A glutamate stood out along an otherwise largely nonpolar run of helices in the target, an HTH TetR-type domain-containing protein from Actinomycetota. The binder was an 88-residue minibinder. All structures and outcomes described here were predicted by computation, not measured.

Target sequence: MSTGQSETGQESDATVELEQNRSSWRWSRTADTQRMLLDAAREVFIEHGYAKASVAEVVERANSSVGSLYHHFGDKTGLYMALWDQWMSSQEERAAEAVAVARRAGESDSMTLFAAGARGYLEGAWETRSIGRLFYDRDGPSGFDAMRRQRRYRWLKQNTLLLHSPDQPAGRLTVAILTTIIGEAGQEIMGSADLGEAEQLTDAAVSIITHLVKAEVVSEVLGKS

Starting binder: DDDDDDNLEIVKAAKPYIEAIYELYKESGNSAGEEAIDAAYASLIKLVDEIEEKGEATDDDVERIIRLIIRYLKAFLKDKFGLDDDDD

Predicted starting complex, target first:
Amino acid sequence: MSTGQSETGQESDATVELEQNRSSWRWSRTADTQRMLLDAAREVFIEHGYAKASVAEVVERANSSVGSLYHHFGDKTGLYMALWDQWMSSQEERAAEAVAVARRAGESDSMTLFAAGARGYLEGAWETRSIGRLFYDRDGPSGFDAMRRQRRYRWLKQNTLLLHSPDQPAGRLTVAILTTIIGEAGQEIMGSADLGEAEQLTDAAVSIITHLVKAEVVSEVLGKS
Amino acid sequence: DDDDDDNLEIVKAAKPYIEAIYELYKESGNSAGEEAIDAAYASLIKLVDEIEEKGEATDDDVERIIRLIIRYLKAFLKDKFGLDDDDD
């Protein structure tokens, strides 16, 4: 933070201050516009579904314009993909935080830490179900399934690191199976009728994961620490 | 080749997973979907055994095994914990 000319010239200081304020204001306004468009899109997509959602309604709710939406997101598909990326990132953060909490509580076993992360993800699926269901109702843009599969590779990599899985066929299979259980269970949890059902599904999925990570085949592949 | 050896190792590793899932299903008590789960288990074990007898596994074999394990797990979750639609 530089204030290098405040002592030398009153006119110069005022001019610099105004330019800094304008630049900061434009930056803040652009970021706010993106957030407002995403928030509006979330509401519109949840209310109408992707196919029936109107770009006009999104921009109206956001106090923005079609031109601005096009500039930041390209089109309705781009807006949907941005919402999905935001949701997936928040779910990954929930899982990571659950792992971090367990580590701070003294847990060091990688398989137990993995189960903690899985629970964090699954609890997040219930909490964010209103937006999460949008991505699994088959009403999204063409090509979305391929993008979901592409994002899965990031999950596989993160879980490989967490589990200390060897880069060998059996290790890759183990991580793939465990990661798939989490994803499938989360999808079912988002469709639960109430919290009680969601909690039962969460407990069931974590129990399956815990049972599998204790199985002799997993212990031999991943090791016990 | 080396890829075929790796694939066969994956197929061999899958069998204990299939068994562990089935054991968990049986320990949790049986339900209306037991016949379907038993059939899925039997089909999956048969496929694994056939590939092991062949002594080699293609990339397609591995992909099929993984997809079938996923379907098997999904069926287990739906049957055991009431995940099916409410379209009685």

That glutamate, target Glu184, formed a salt bridge with binder Lys74. The binder's first helix ran from target Pro169 toward His211, its third covered Ile177, Ile181 and Ile208, and the following loop reached Leu201. Each candidate was built on the baseline, the best design up to that point. Residues numbered above 88 belong to the target, and all others to the binder.

Replacing isoleucine 70 with alanine and lysine 74 with arginine made the binder stickier toward the target in the prediction. Position 70, in the third helix, shifted from target Thr180 to Glu184. Arg74 kept the salt bridge to Glu184, added one to Glu188 and hydrogen-bonded to Gln187, plausibly because its broad charged tip can serve several partners. This became the baseline.

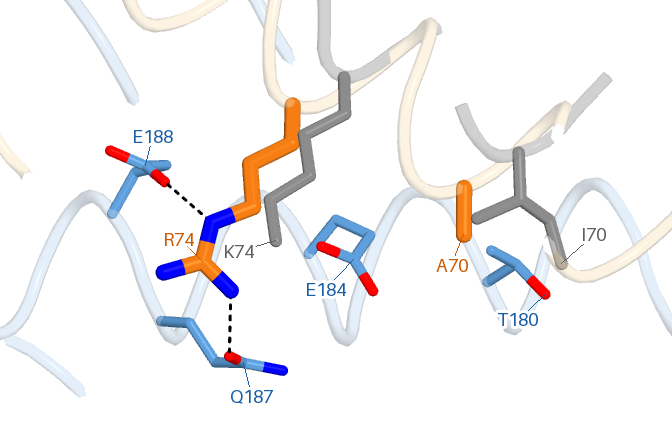
Lysine 74 to arginine and isoleucine 70 to alanine near target Thr180, Glu184, Gln187 and Glu188, with old side chains gray, new ones orange and target residues blue. The close-ups each come from a single predicted structure, whose polar contacts are dashed; only those that persist from model to model count as bonds in the text.

Arginine 74 to alanine, with leucine 83 to phenylalanine, gave what was predicted to be a worse binder. Ala74 surrendered both salt bridges and the hydrogen bond, while Phe83 lost the loop's leucine contacts with target Glu197 and Leu201. Either loss could have mattered, and the pair was dropped.

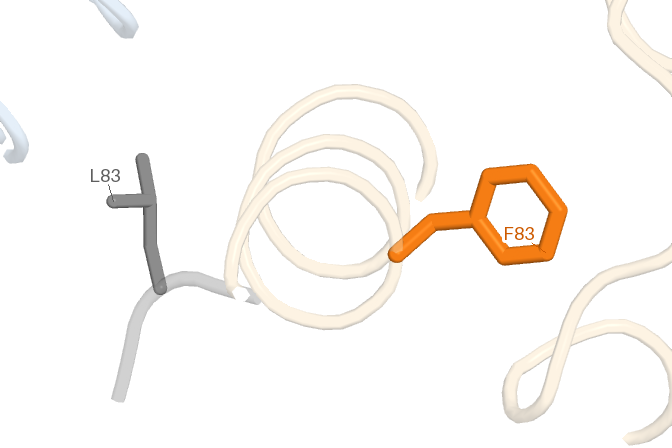
Leucine 83 to phenylalanine, with the old binder laid onto the new pose and no target residue close enough to draw.

Alanine 20 to aspartate and phenylalanine 81 to histidine, compared with the baseline, were predicted to reduce affinity. Asp20, in the first helix, only grazed the target, as alanine had. The more polar His81 kept target Gln200 and Leu201 but lost Ala204. Neither was retained.

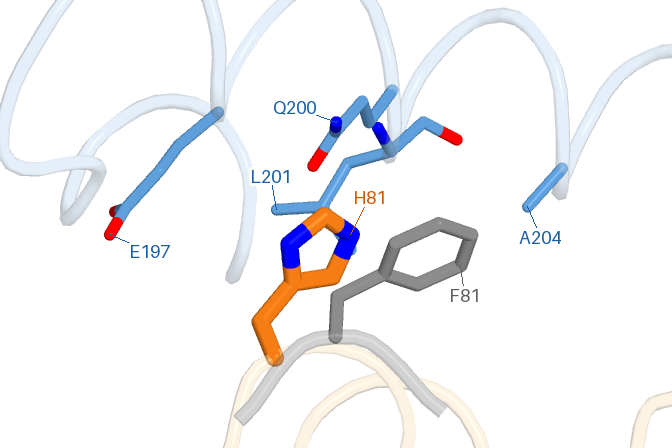
Phenylalanine 81 to histidine near target Glu197, Gln200, Leu201 and Ala204.

Glutamate 9 to methionine with tyrosine 17 to valine left the modelled binder far less sticky, with no reliable placement on the target. Glu9 had rested on target Pro169, while Tyr17 had hydrogen-bonded to Thr174 and covered Ile177 and Val218. Valine lacks both the reach and the hydroxyl, a likely reason. The baseline stood.

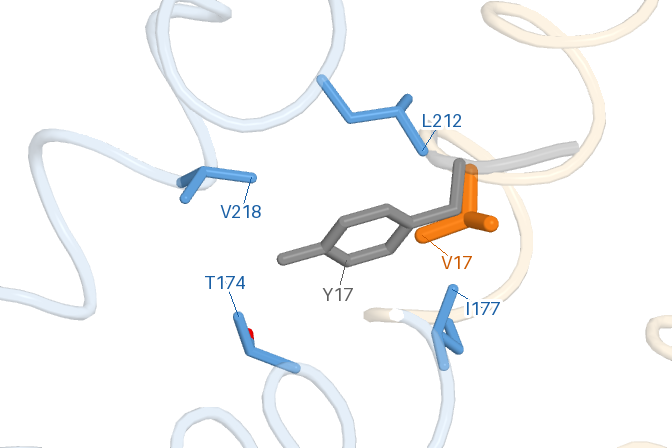
Tyrosine 17 to valine, laid onto the earlier pose, near target Thr174, Ile177, Leu212 and Val218.

Alanine 14 to isoleucine and leucine 83 to valine yielded a probably poorer binder, whose computed position was uncertain. Ala14 had just brushed target Leu173, and Leu83 had lain against Glu197 and Leu201. Crowding at the former or lost reach at the latter was conceivable, and both were discarded.

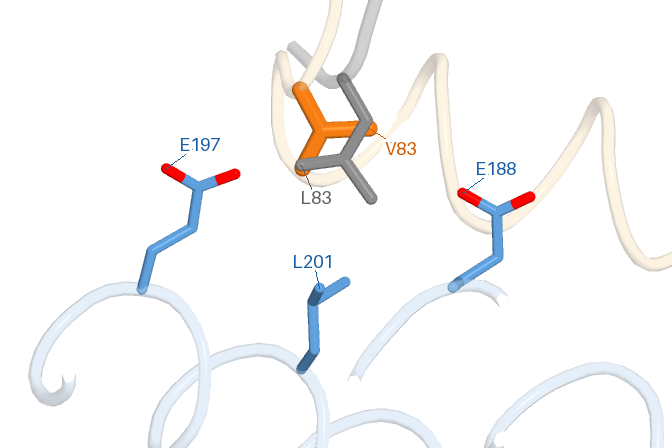
Leucine 83 to valine near target Glu188, Glu197 and Leu201.

Aspartate 6 to leucine and phenylalanine 76 to aspartate were expected to lower affinity sharply, and no dependable pose emerged. Leucine could not maintain the salt bridge from Asp6 to target Arg172, and aspartate put a charge where Phe76 had met nonpolar Ile208. The baseline was kept.

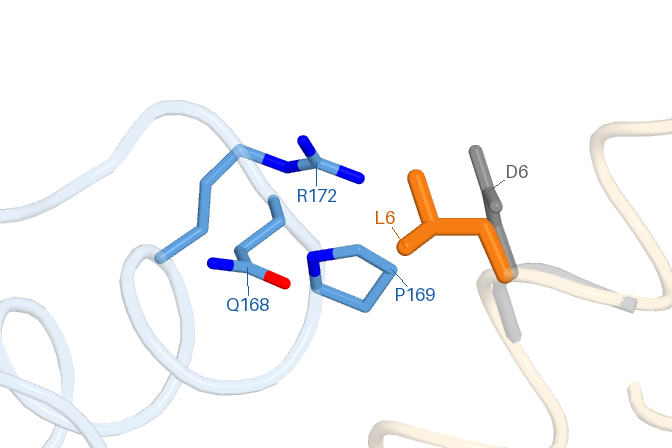
Aspartate 6 to leucine, laid onto the earlier pose, near target Gln168, Pro169 and Arg172.

Aspartate 5 to glutamate with phenylalanine 81 to lysine rendered the binder far stickier in the model. Position 5 made no lasting contact in either form. Lys81 kept target Leu201 and exchanged Gln200 and Ala204 for Glu197, whose negative charge may have suited it, although no salt bridge appeared. Binder Leu73 and Leu77 also gained packing. This became the baseline.

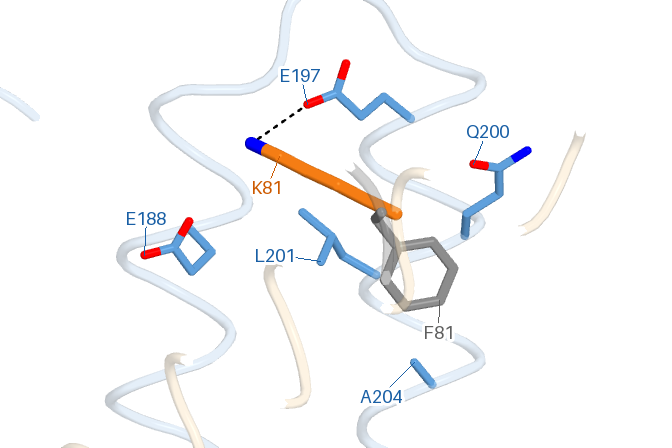
Phenylalanine 81 to lysine near target Glu188, Glu197, Gln200, Leu201 and Ala204.

Isoleucine 10 to lysine and alanine 20 to glutamate were together a neutral change by prediction. Lys10 still lay against target Pro169 and Leu173 but brought a like charge near Arg172. Glu20 hydrogen-bonded to His211, as the alanine backbone had, and added packing on Leu212 and Ala215. Gains and costs may have cancelled, and the baseline remained.

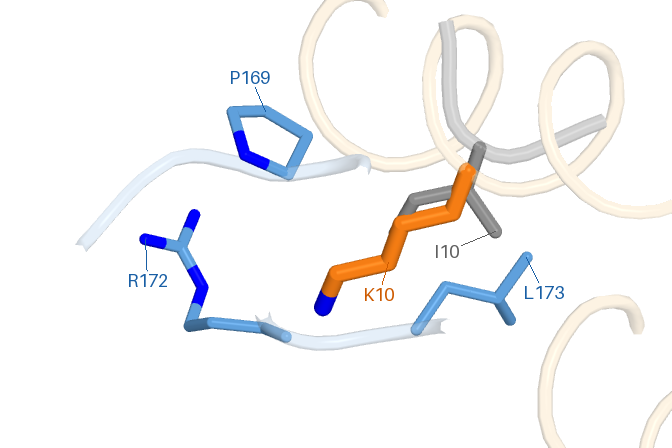
Isoleucine 10 to lysine near target Pro169, Arg172 and Leu173.

Leucine 24 to methionine and lysine 81 to asparagine were predicted to weaken affinity. Met24 preserved the contacts with target Ile208 and His211, whereas the shorter, uncharged Asn81 kept Leu201 but lost Glu197. That loss was the visible difference, and the candidate was set aside.

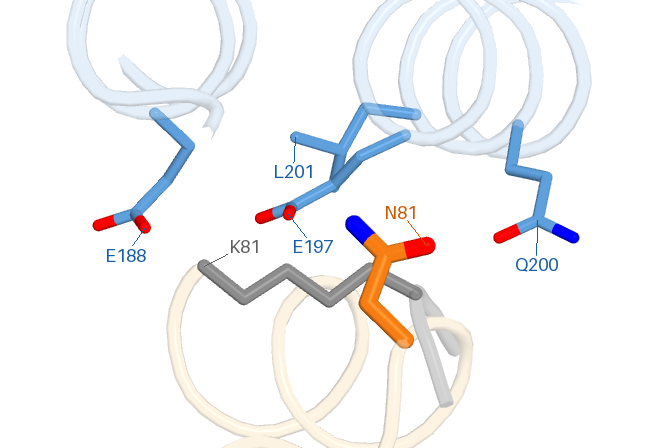
Lysine 81 to asparagine near target Glu188, Glu197, Gln200 and Leu201.

Alanine 20 to asparagine with leucine 73 to histidine made the computed binder much less sticky and left its placement unresolved. Ala20 had adjoined target His211, and Leu73 had sat against Ile181 and Ile208. A polar ring probably fitted poorly between those isoleucines. Neither replacement went forward.

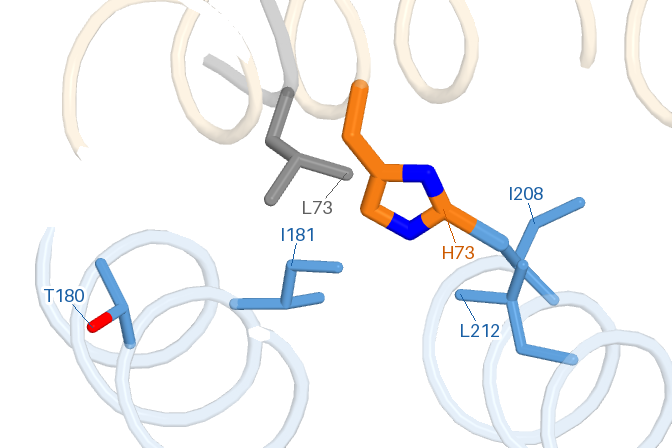
Leucine 73 to histidine near target Thr180, Ile181, Ile208 and Leu212.

Glutamate 9 to asparagine and aspartate 84 to serine produced a binder predicted to be worse. Asn9 still touched target Pro169, and loop position 84 had no stable partner before or after. The contacts did not explain the result, and the baseline was unchanged.

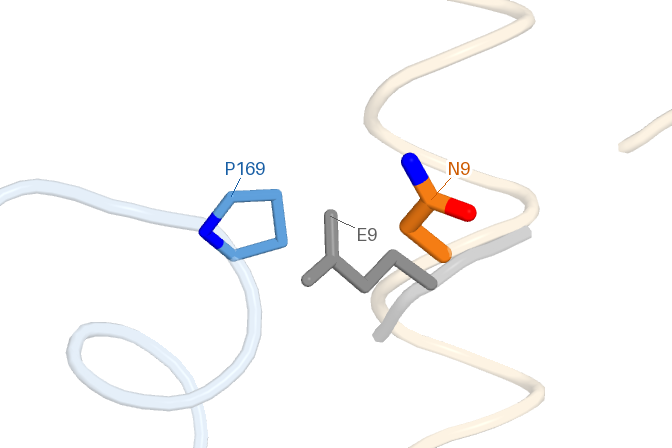
Glutamate 9 to asparagine beside target Pro169.

Leucine 73 to isoleucine and phenylalanine 76 to valine were predicted to enhance affinity. Ile73 kept target Ile181 and traded Ile208 for Thr180 and Glu184, while Val76 largely withdrew from Ile208. The branched pair perhaps let the third helix seat more closely. This became the baseline.

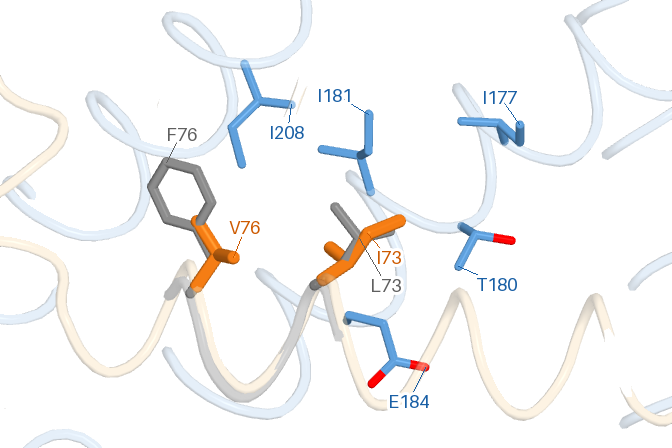
Leucine 73 to isoleucine and phenylalanine 76 to valine near target Ile177, Thr180, Ile181, Glu184 and Ile208.

Tyrosine 17 to methionine with glutamate 63 to phenylalanine left the binder less sticky in the prediction. Met17 retained most of the tyrosine's packing but lost target Val217 and the hydrogen bond to Thr174. Position 63 stayed clear of the target, suggesting that the ring and hydroxyl at 17 mattered. Both were rejected.

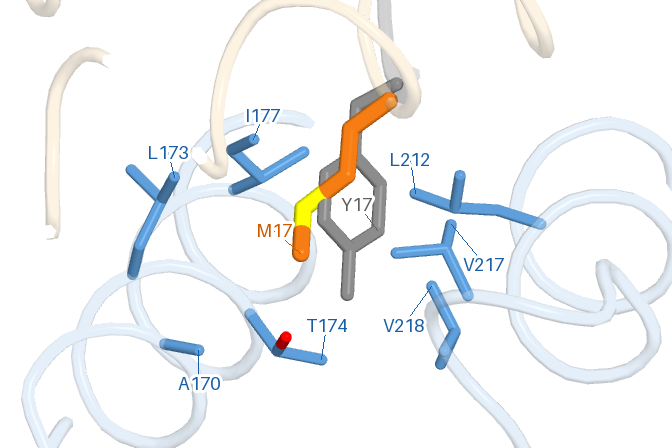
Tyrosine 17 to methionine near target Leu173, Thr174, Ile177, Leu212, Val217 and Val218.

Isoleucine 66 to methionine and lysine 78 to arginine, both in the third helix, gave a better binder by computation. Ile66 had scarcely reached target Leu173, whereas the longer Met66 settled on Ala176. Arg78 added a salt bridge to Glu188, which lysine had merely touched. Either could have helped, and the pair entered the baseline.

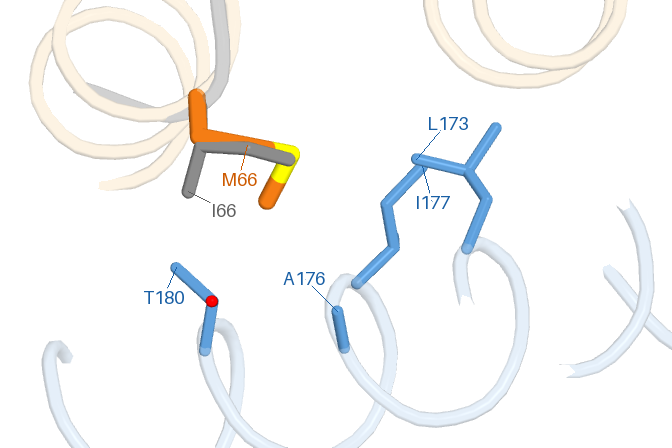
Isoleucine 66 to methionine near target Leu173, Ala176, Ile177 and Thr180.

Alanine 20 to glutamate and leucine 77 to alanine were predicted to reduce affinity greatly. Glu20 reached target Leu212 and Ala215 but made no hydrogen bond to His211. Leu77 had filled the space among Glu184, Ala185, Ala204, Ala205 and Ile208, which alanine left nearly empty. Because Glu20 had appeared in a neutral candidate, this cavity was the likelier cause. The baseline held.

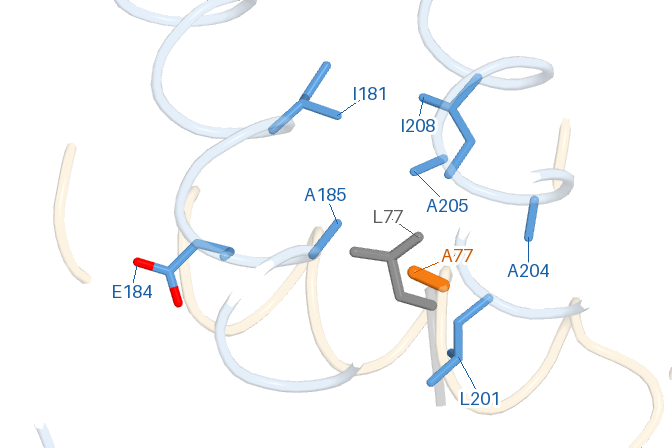
Leucine 77 to alanine near target Ile181, Glu184, Ala185, Ala204, Ala205 and Ile208.

Alanine 20 to glutamate with lysine 81 to alanine made the modelled binder no more or less sticky. Glu20 hydrogen-bonded to target His211 and lay against Leu212 and Ala215. Lys81 by now only skimmed Gln200, and Ala81 met both Gln200 and Leu201, so lysine appeared dispensable in this setting. The baseline was retained.

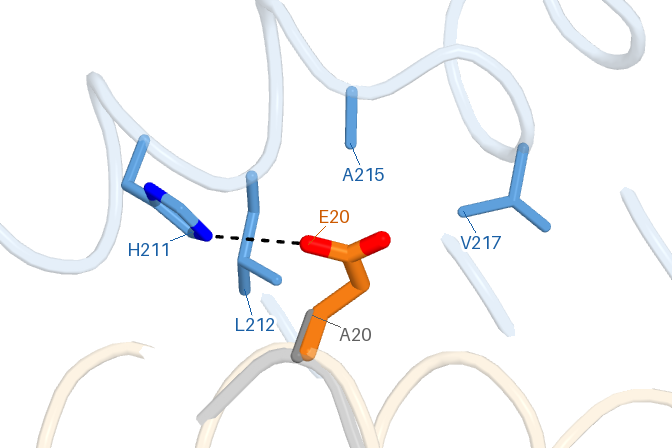
Alanine 20 to glutamate near target His211, Leu212, Ala215 and Val217.

Alanine 13 to isoleucine and isoleucine 18 to valine gave a predicted worse binder. Ile13 added target Leu173 to its contact with Ala170, but binder Ala14 lost Leu173 and Tyr17 lost Leu212. Position 18 remained outside the interface. The extra bulk may have nudged the first helix, and neither replacement was kept.

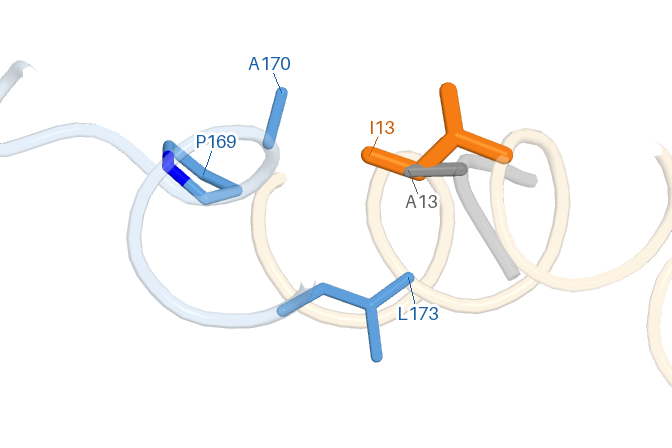
Alanine 13 to isoleucine near target Pro169, Ala170 and Leu173.

The best design overall was the baseline formed when Met66 and Arg78 joined Glu5, Ala70, Ile73, Arg74, Val76 and Lys81. It was predicted to bind far better than the starting design, with a confidently modelled interface.

Final binder: DDDDEDNLEIVKAAKPYIEAIYELYKESGNSAGEEAIDAAYASLIKLVDEIEEKGEATDDDVERIMRLIARYIRAVLRDKKGLDDDDD

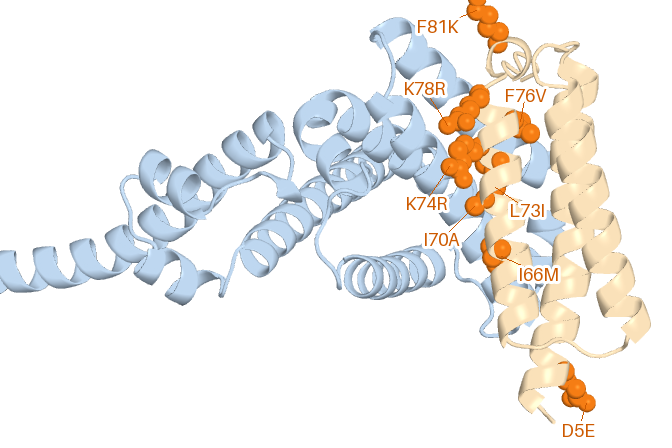
The final complex, with the target pale blue, the binder pale orange and side chains that differ from the start as orange spheres.

Although replacements were always paired, leaving individual roles inferred, the predictions favored a nonpolar core with complementary charges at its rim. The core called for tyrosine at binder position 17, bonding to target Thr174, leucine at 77 beside Ala185 and Ile208, and an aliphatic side chain at 73 against Ile181. Methionine at 66 suited Ala176, and small residues sufficed at 13, 14, 70 and 76. At the rim, the favored design placed arginines 74 and 78 opposite Glu184 and Glu188, Asp6 opposite Arg172, and Lys80 opposite Glu197. The predictions argued against shrinking positions 17 or 77, removing the charge at 74, putting polar groups at 73 or 76, and adding bulk at 13 or 14.